# Designing a minibinder for a Streptomyces substrate-binding protein

The target is a substrate-binding domain-containing protein from Streptomyces.

Target sequence: MSRTCRPDCVLVDDHGGARSVTRKLLDAGHRRIGFLGSPPAVYTGTERLRGFTDALAEAGIEREPDHVRLGQQQTAEATRAAAELLALPEPPTALFCSNNRNTIGAFRAIRAAGAPTALAGFDDFELADVLGLPLTIAAYDSDELGKEAGRLLVARLGERAAAGGGQGGTPAAARRAVVPTTLVHYG

Starting binder: PTLLERLLALAPNENMKRKVRAIHKGAKKAVDGYVKEVKEKNMGISMKQLQADIDEESAELATSVVANL

Predicted complex (target, then binder):
């Protein structure tokens, strides 16, 4: 028996974080900004692309399809996708990478080309502080995610106990907890 | 399979596994505290039923958490 209610979830503010990072690049003067992202079906990737797109639109910039590369799952794929963007006749002056694997792959492409391209990302990673390039990241706190997950879980257990165990009577509506991002700058 | 095993099986890389471990740690701490409270208050809840409830709620949460990271 399948319930159509979504389960409780703990989310990161993907749209807001991506919008904030993109706005930071726009404020720095970038107008041709490339996007490197996850496969199209991935919810977080879709939301981060939407945040990127909205930030561009707010600055009067229509998102250029040729500056978007989606589907990279491995760092090597991201490096190739970034290299393609850097090789365009009028390349993006900055790359926003929607996850840490794309950020790392893009870093390798920029370094190999000796390009002056600015790099920004979503999701922090070990050694970001020692890459040797300026890097702005929308980061979130994994400990806060864990705390929120625990809170939701205990609330459900309490509801089950009050109902005598098992599923209980009327299922409660799905709950959402959203953990904010902060911008972190390295370099 | 345990909640940690479910979460780790879904994590595609080492950075995601680090996040999964942090999430699991917070969730486990909360559940362990709740179980201790249930035992201390002698609440008349079957421990067998409590464990079943933990297993089911943990499985649902694990699926949602990984899908949204």
């Amino acid at each position: 028996m399948s319930r159509t209610c979504r389960p409780d979830c703990v989310l990161v503010d993907d749209h807001g974080g991506a919008r904030s990072v993109t706005r930071k690049l726009l404020d720095a003067g970038h107008r041709r900004i490339g996007f490197l992202g996850s496969p199209p079906a991935v919810y977080t990737g879709t939301e981060r692309l939407r945040g990127f797109t909205d930030a561009l639109a707010e600055a009067g910039i229509e998102r250029e399809p040729d500056h978007v590369r989606l589907g990279q799952q491995q760092t090597a794929e991201a490096t190739r996708a970034a290299a393609e963007l850097l090789a365009l006749p009028e390349p993006p002056t900055a790359l926003f990478c929607s996850n840490n694997r794309n950020t790392i792959g893009a870093f390798r492409a920029i370094r190999a080309a000796g390009a002056p391209t600015a790099l920004a990302g979503f999701d922090d990673f070990e050694l970001a502080d020692v890459l040797g390039l300026p890097l702005t990241i929308a980061a979130y706190d994994s400990d806060e995610l864990g705390k929120e997950a625990g809170r939701l879980l205990v609330a459900r257990l309490g509801e089950r106990a009050a109902a005598g165990g098992g599923q209980g009577g009327t299922p409660a509506a799905a709950r959402r907890a959203v953990v904010p991002t902060t911008l972190v700058h390295y370099g | 399979p345990t909640l940690l095993e479910r979460l780790l099986a879904l994590a595609p890389n080492e950075n995601m596994k680090r996040k999964v471990r942090a999430i699991h740690k917070g969730a486990k701490k909360a559940v362990d505290g709740y179980v201790k409270e249930v035992k201390e208050k002698n609440m008349g809840i079957s421990m067998k039923q409590l464990q079943a409830d933990i297993d089911e709620e943990s499985a649902e949460l694990a699926t949602s958490v990984v899908a949204n990271l």

All structures and changes in binding described here come from computation, and none has been measured.

## 1. What happens with leucine in place of both Tyr34 and Asn68?

The pair is strongly disfavored by the calculation, so the starting design remains the current lead. Leu34, in the binder's second helix, still meets the target's Val154 and Leu157. Leu68, in the third helix, keeps the contact with target Leu11 and adds Val12 and Leu145. Leucine may cover the hydrophobic patch at position 34 less fully than an aromatic ring, but this trial cannot separate the edits.

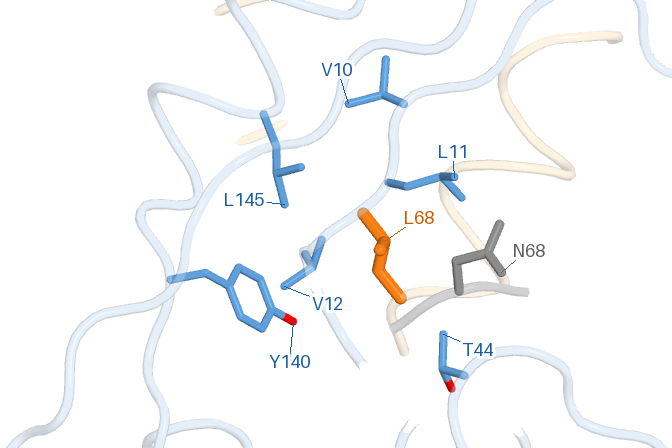
Leucine (orange) in place of Asn68 (gray, from the old binder laid onto the new pose), with target Val10, Leu11, Val12 and Leu145 in blue. In every panel, a dashed line is a polar contact in that particular model; the description keeps to bonds found in a majority of the models.

## 2. How does glutamine in place of Tyr34 fare?

Predicted affinity decreases, and the tyrosine stays. Glutamine reaches target Val154 but loses Leu157, as does the binder's Glu57. A flexible, polar amide is probably a poor substitute for a broad ring against these nonpolar side chains.

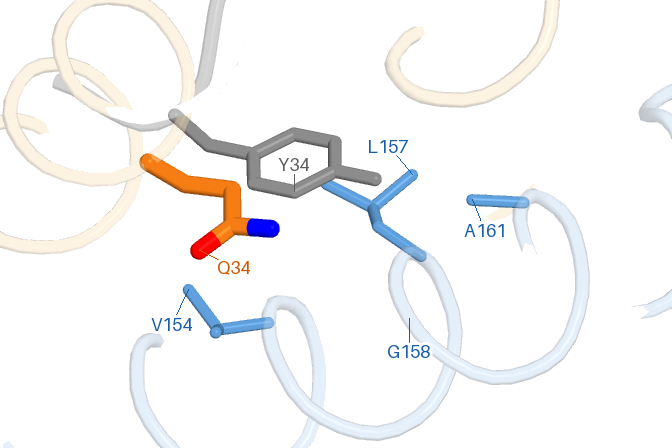
Glutamine in place of Tyr34, with target Val154, Leu157, Gly158 and Ala161.

## 3. What does aspartate in place of Asn13 do?

It is predicted to stabilize the complex and becomes part of the current lead. The asparagine, in a binder loop, only grazes target Arg101. Aspartate forms a salt bridge with that arginine and a hydrogen bond to neighboring Asn100. Because the old and new side chains are nearly the same shape, the negative charge is the likely source of the gain. Contacts also shift near the binder's C-terminus, where Val65 now meets target Val10 and Leu69 meets target Tyr140.

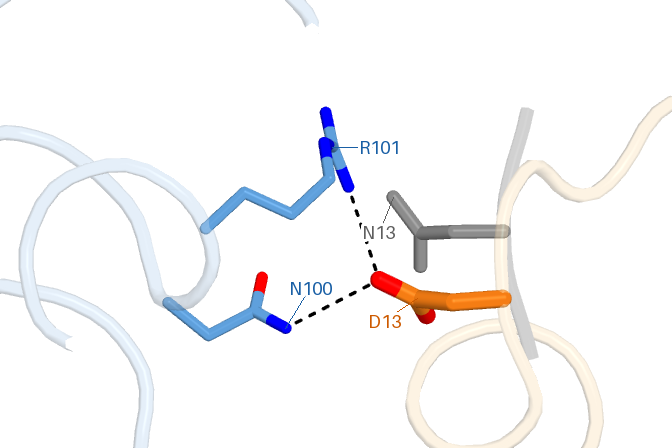
Aspartate in place of Asn13, with target Asn100 and Arg101.

## 4. What about phenylalanine in place of Asp53, with lysine in place of Leu69?

Together they are predicted to diminish binding, and neither is kept. Asp53, in the binder's third helix, has a salt bridge to target Arg160 and a hydrogen bond to the backbone of Gly166. Phenylalanine lies against target Arg160 and Gly165 but supplies neither bond. At the binder's end, lysine gives up leucine's contact with target Tyr140 and only skims Val42 and Thr44. Either edit, or both, could be responsible.

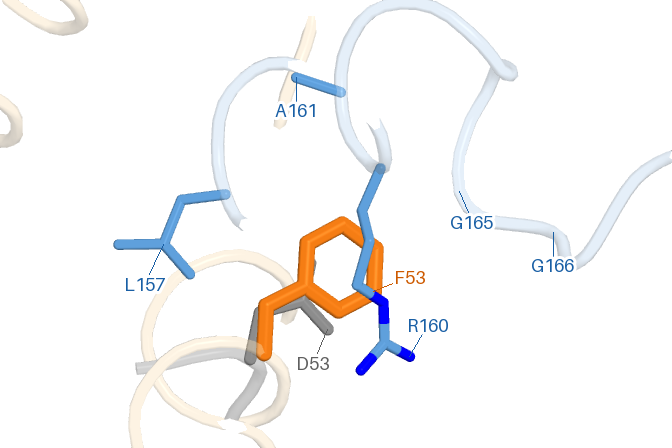
Phenylalanine in place of Asp53, with target Arg160, Gly165 and Gly166.

## 5. Does tyrosine in place of Ser58 change anything?

Predicted affinity stays about level, and the current lead keeps serine. Both side chains reach from the third helix to target Leu153. The much larger ring finds no additional partner, which may be why its bulk brings no benefit.

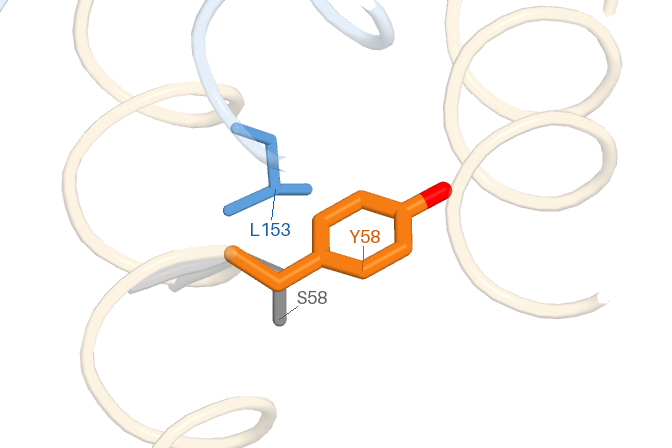
Tyrosine in place of Ser58, with target Leu153.

## 6. What follows from serine in place of Ala22 and glutamate in place of Gly26?

The calculation favors this pair of second-helix edits, and both are carried forward. Alanine simply rests against target Ser142, whereas serine hydrogen-bonds to it and to both the side chain and backbone of Asp143. Glycine hardly reaches target Gly146 and Lys147, while glutamate lies against both and against Asp143, although that brings like charges close. The new hydrogen bonds, the fuller packing or the replacement of a flexible glycine within a helix could each contribute.

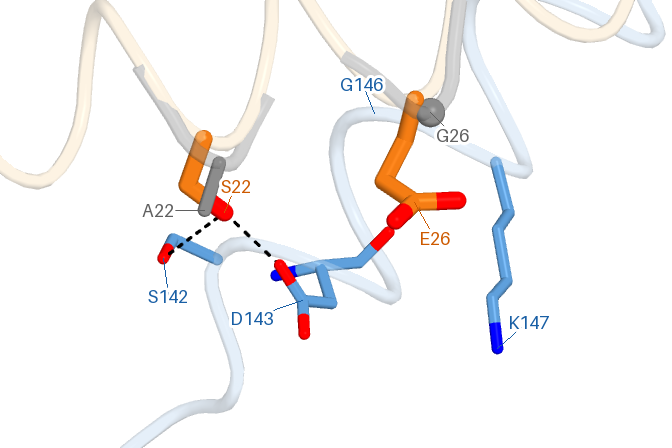
Serine in place of Ala22 and glutamate in place of Gly26, with target Ser142, Asp143, Gly146 and Lys147.

## 7. How does the complex respond to serine in place of Ile23?

The edit is predicted to destabilize it and is dropped. Isoleucine, in the second helix, sits against target Ser142, Leu145 and Gly146. Serine exchanges that packing for a hydrogen bond to the Ser142 backbone, and the binder's C-terminal region loses nonpolar contacts with target Val10, Leu11 and Tyr140. This spot appears to need hydrophobic bulk that a small hydroxyl cannot replace.

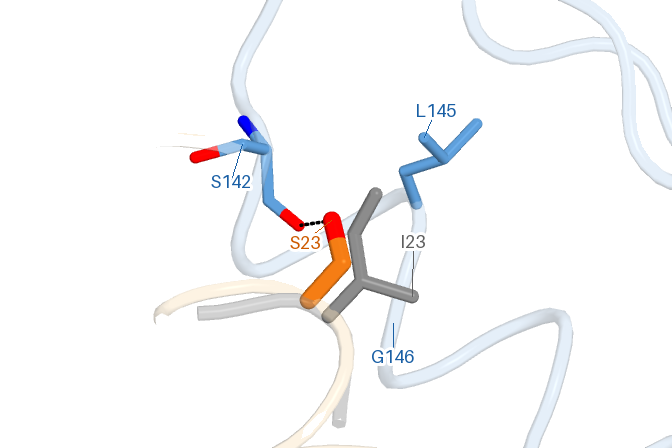
Serine in place of Ile23, with target Ser142, Leu145 and Gly146.

## 8. What is the effect of asparagine in place of Asp53?

It is predicted to be tolerated, with no clear gain, so aspartate remains. The salt bridge to target Arg160 becomes a hydrogen bond, and the side chain still lies along the arginine. A neutral polar group seems sufficient here, perhaps because the binder's Glu56 and Glu57 already offer that arginine negative charge.

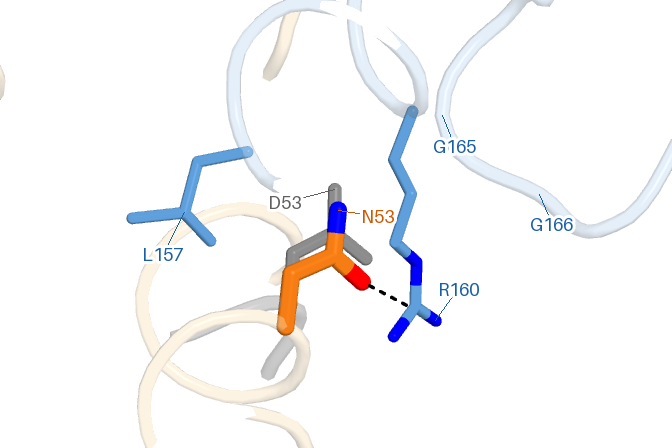
Asparagine in place of Asp53, with target Leu157, Arg160, Gly165 and Gly166.

## 9. How do asparagine in place of Ser22 and glutamine in place of Leu69 fare together?

The combination is predicted to be damaging, and the current lead stands. Asparagine keeps a hydrogen bond to target Ser142 but loses serine's bonds to Asp143. Glutamine leaves target Tyr140 for a glancing approach to Val42 and Thr44, much as lysine does in trial 4. That parallel suggests a preference for a nonpolar residue at position 69, though neither trial changes it alone.

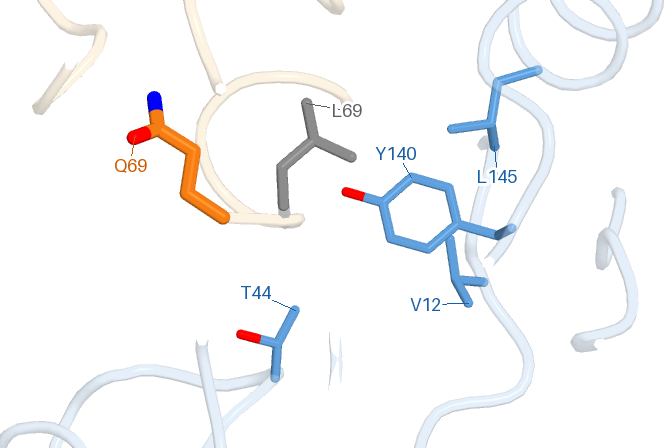
Glutamine in place of Leu69, with target Val12, Thr44, Tyr140 and Leu145.

## 10. What comes of valine in place of Ala30?

The calculation shows no real preference, and alanine is retained. Either residue sits in the second helix against target Gly150, and with valine the binder's Ala27 also meets target Gly146. The space over Gly150 apparently accepts a slightly larger side chain without rewarding it.

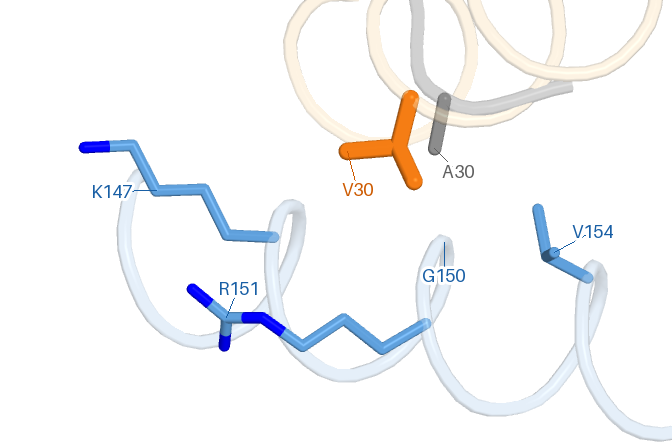
Valine in place of Ala30, with target Lys147, Gly150, Arg151 and Val154.

## 11. Does leucine in place of Ala62 make a difference?

It is predicted to boost binding and joins the current lead. Alanine at this third-helix position has no lasting contact with the target, and leucine only brushes target Ala149. Elsewhere, binder Val31 gains contact with target Leu157, while binder Glu57 loses target Arg156. These contacts do not readily explain the gain. Leucine may help settle the binder's helices, but that is conjecture.

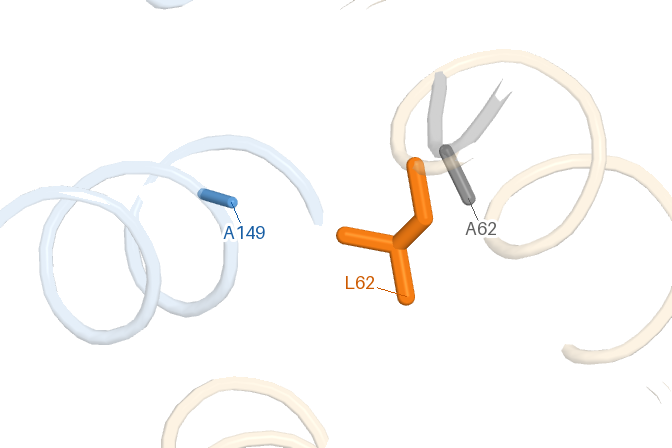
Leucine in place of Ala62, with target Ala149.

## 12. What happens with alanine in place of Val31 and leucine in place of Ile54?

Predicted binding is essentially unchanged, and neither edit is adopted. In the second helix, valine's packing against target Leu153 and Leu157 gives way to faint contact with Leu153 and Val154. In the third, Leu54 keeps target Leu157 and adds Leu153, which binder Ser58 now also meets. One helix may be making up for what the other gives away.

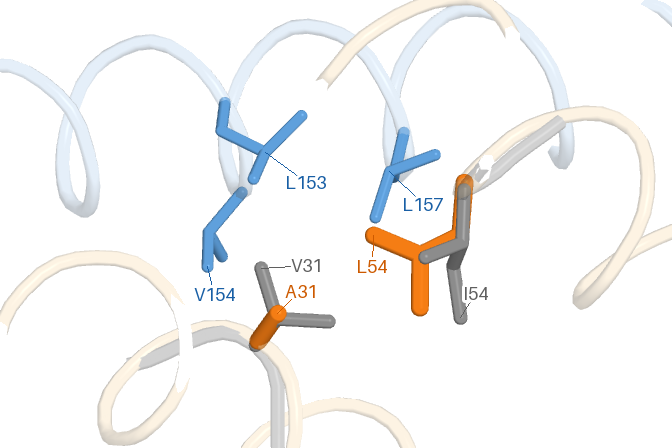
Alanine in place of Val31 and leucine in place of Ile54, with target Leu153, Val154 and Leu157.

## 13. What does aspartate in place of Glu56 do?

The edit is predicted to be neutral, so glutamate stays. The shorter acid still reaches from the third helix to form a salt bridge with target Arg160. The arginine's long, flexible side chain can probably accommodate either length.

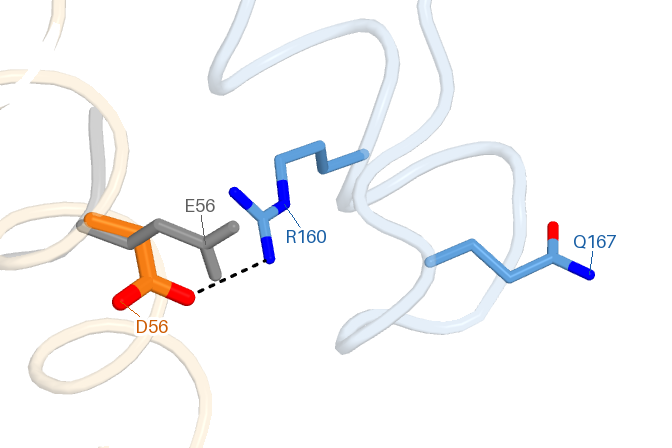
Aspartate in place of Glu56, with target Arg160 and Gln167.

## 14. What about histidine in place of Lys19, with leucine in place of Ile45?

Computed affinity hardly moves, and the current lead is unchanged. Lys19, in the binder's second helix, forms a salt bridge with target Asp123 and lies against Tyr140 and Ser142. Histidine touches and hydrogen-bonds to each of them, and binder Asn15 gains a bond to target Asp123. At loop position 45, leucine meets target Ala161 just as isoleucine does. The hydrogen bonds may roughly repay the lost salt bridge, although the paired edits leave that uncertain.

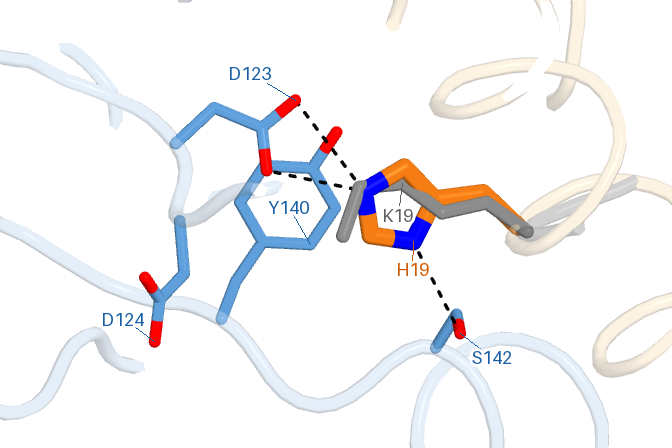
Histidine in place of Lys19, with target Asp123, Asp124, Tyr140 and Ser142.

## 15. How does leucine in place of Glu57 fare?

It is neither favored nor disfavored by the calculation and is not carried forward. Leucine loses the salt bridge from this third-helix position to target Arg160, but keeps contact with Leu157 and Arg160 and adds Arg156. Arginine has a nonpolar stem beneath its charged tip, so extra packing plausibly offsets the lost charge pair.

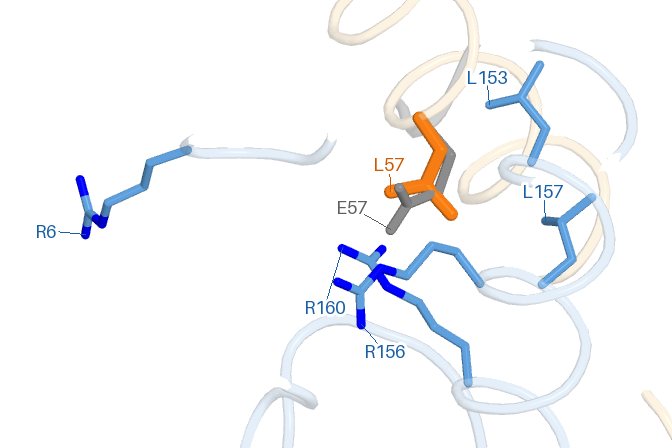
Leucine in place of Glu57, with target Leu153, Arg156, Leu157 and Arg160.

## 16. What does leucine in place of Asn68 do on its own?

It is predicted to be tolerated without advantage, and asparagine remains. Leucine keeps the contact with target Leu11 and adds Tyr43. Read alongside trial 2, this points to the loss of binder Tyr34 as the main cost in trial 1, although the current lead has changed since then.

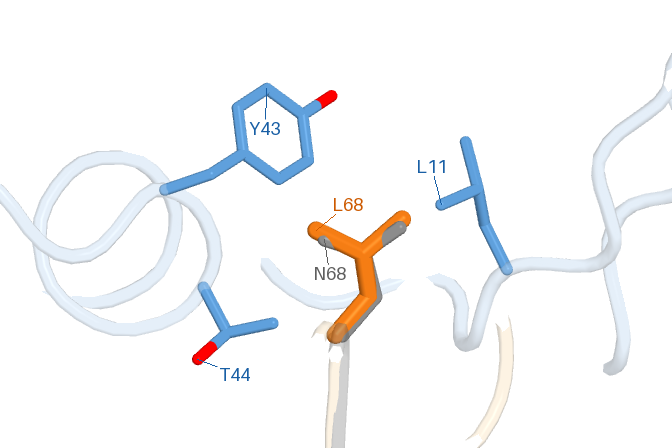
Leucine in place of Asn68, with target Leu11, Tyr43 and Thr44.

## 17. What results from alanine in place of Glu26, with leucine in place of Glu57?

Predicted affinity is about the same, so neither edit is kept. Binder Leu57 repeats its contacts from trial 15. Alanine still meets target Gly146 and Lys147 but no longer touches Asp143, which removes the like-charge pairing. Binder Ser22 also loses its hydrogen bond to that aspartate's side chain. Since Leu57 alone is neutral, glutamate seems dispensable at position 26. Alanine is not the original glycine, however, so the credit for trial 6 remains unassigned.

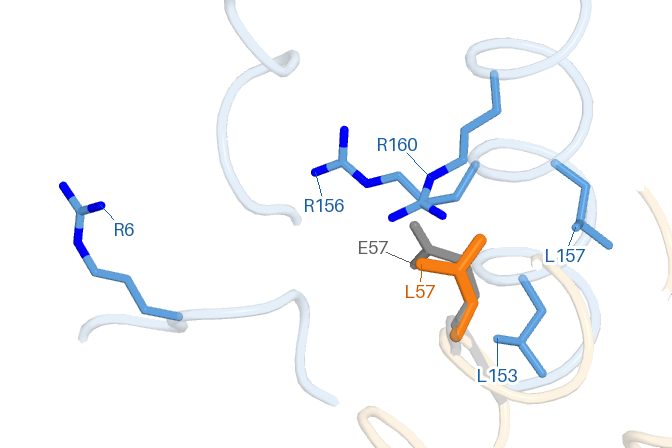
Leucine in place of Glu57, with target Arg6, Leu153, Arg156, Leu157 and Arg160.

## Which design comes out best?

The best design has aspartate in place of Asn13, serine in place of Ala22, glutamate in place of Gly26 and leucine in place of Ala62. The calculation strongly favors it over the starting binder, and its interface is predicted with confidence.

Final binder: PTLLERLLALAPDENMKRKVRSIHKEAKKAVDGYVKEVKEKNMGISMKQLQADIDEESAELLTSVVANL

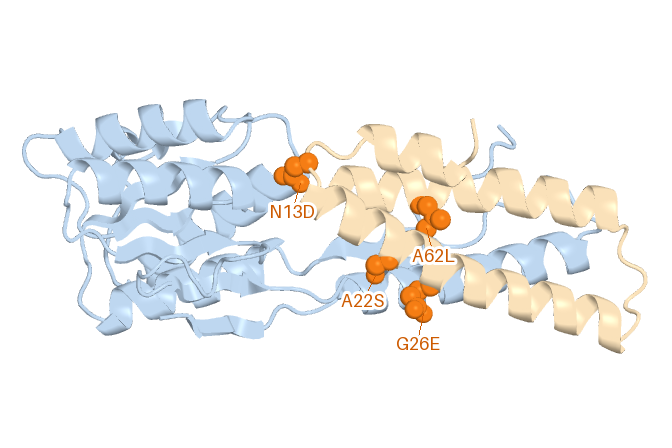
The whole final complex, with the target in pale blue, the binder in pale orange and the side chains that differ from the start as orange spheres.

## What does this target want from a binder?

The predictions favor nonpolar coverage of the target helix running from Ser142 to Ala161. The clearest preferences are for a bulky hydrophobic residue at binder position 23, against target Leu145 and Gly146, and tyrosine at 34, over target Val154 and Leu157. Small nonpolar residues suit position 30, while aliphatic residues at 31, 54 and 61 cover the surface around target Leu153. Leucine is also favored at 62, for reasons the contacts leave open.

Around that core, the predictions favor matched polar groups: aspartate at binder position 13 for target Asn100 and Arg101, and a positive charge or hydrogen-bond donor at 19 for target Asp123. Serine at 22, facing target Ser142 and Asp143, does well alongside glutamate or alanine at 26. Acids at 53, 56 and 57 surround target Arg160, though the charge at either 53 or 57 can be spared.

The predictions argue against trading binder Ile23 or Tyr34 for smaller polar residues. More tentatively, because these edits come in pairs, they discourage leucine at 34, phenylalanine at 53, asparagine at 22 and polar replacements for Leu69. Larger or more hydrophobic side chains at 30, 58 and 68 bring no predicted gain on their own.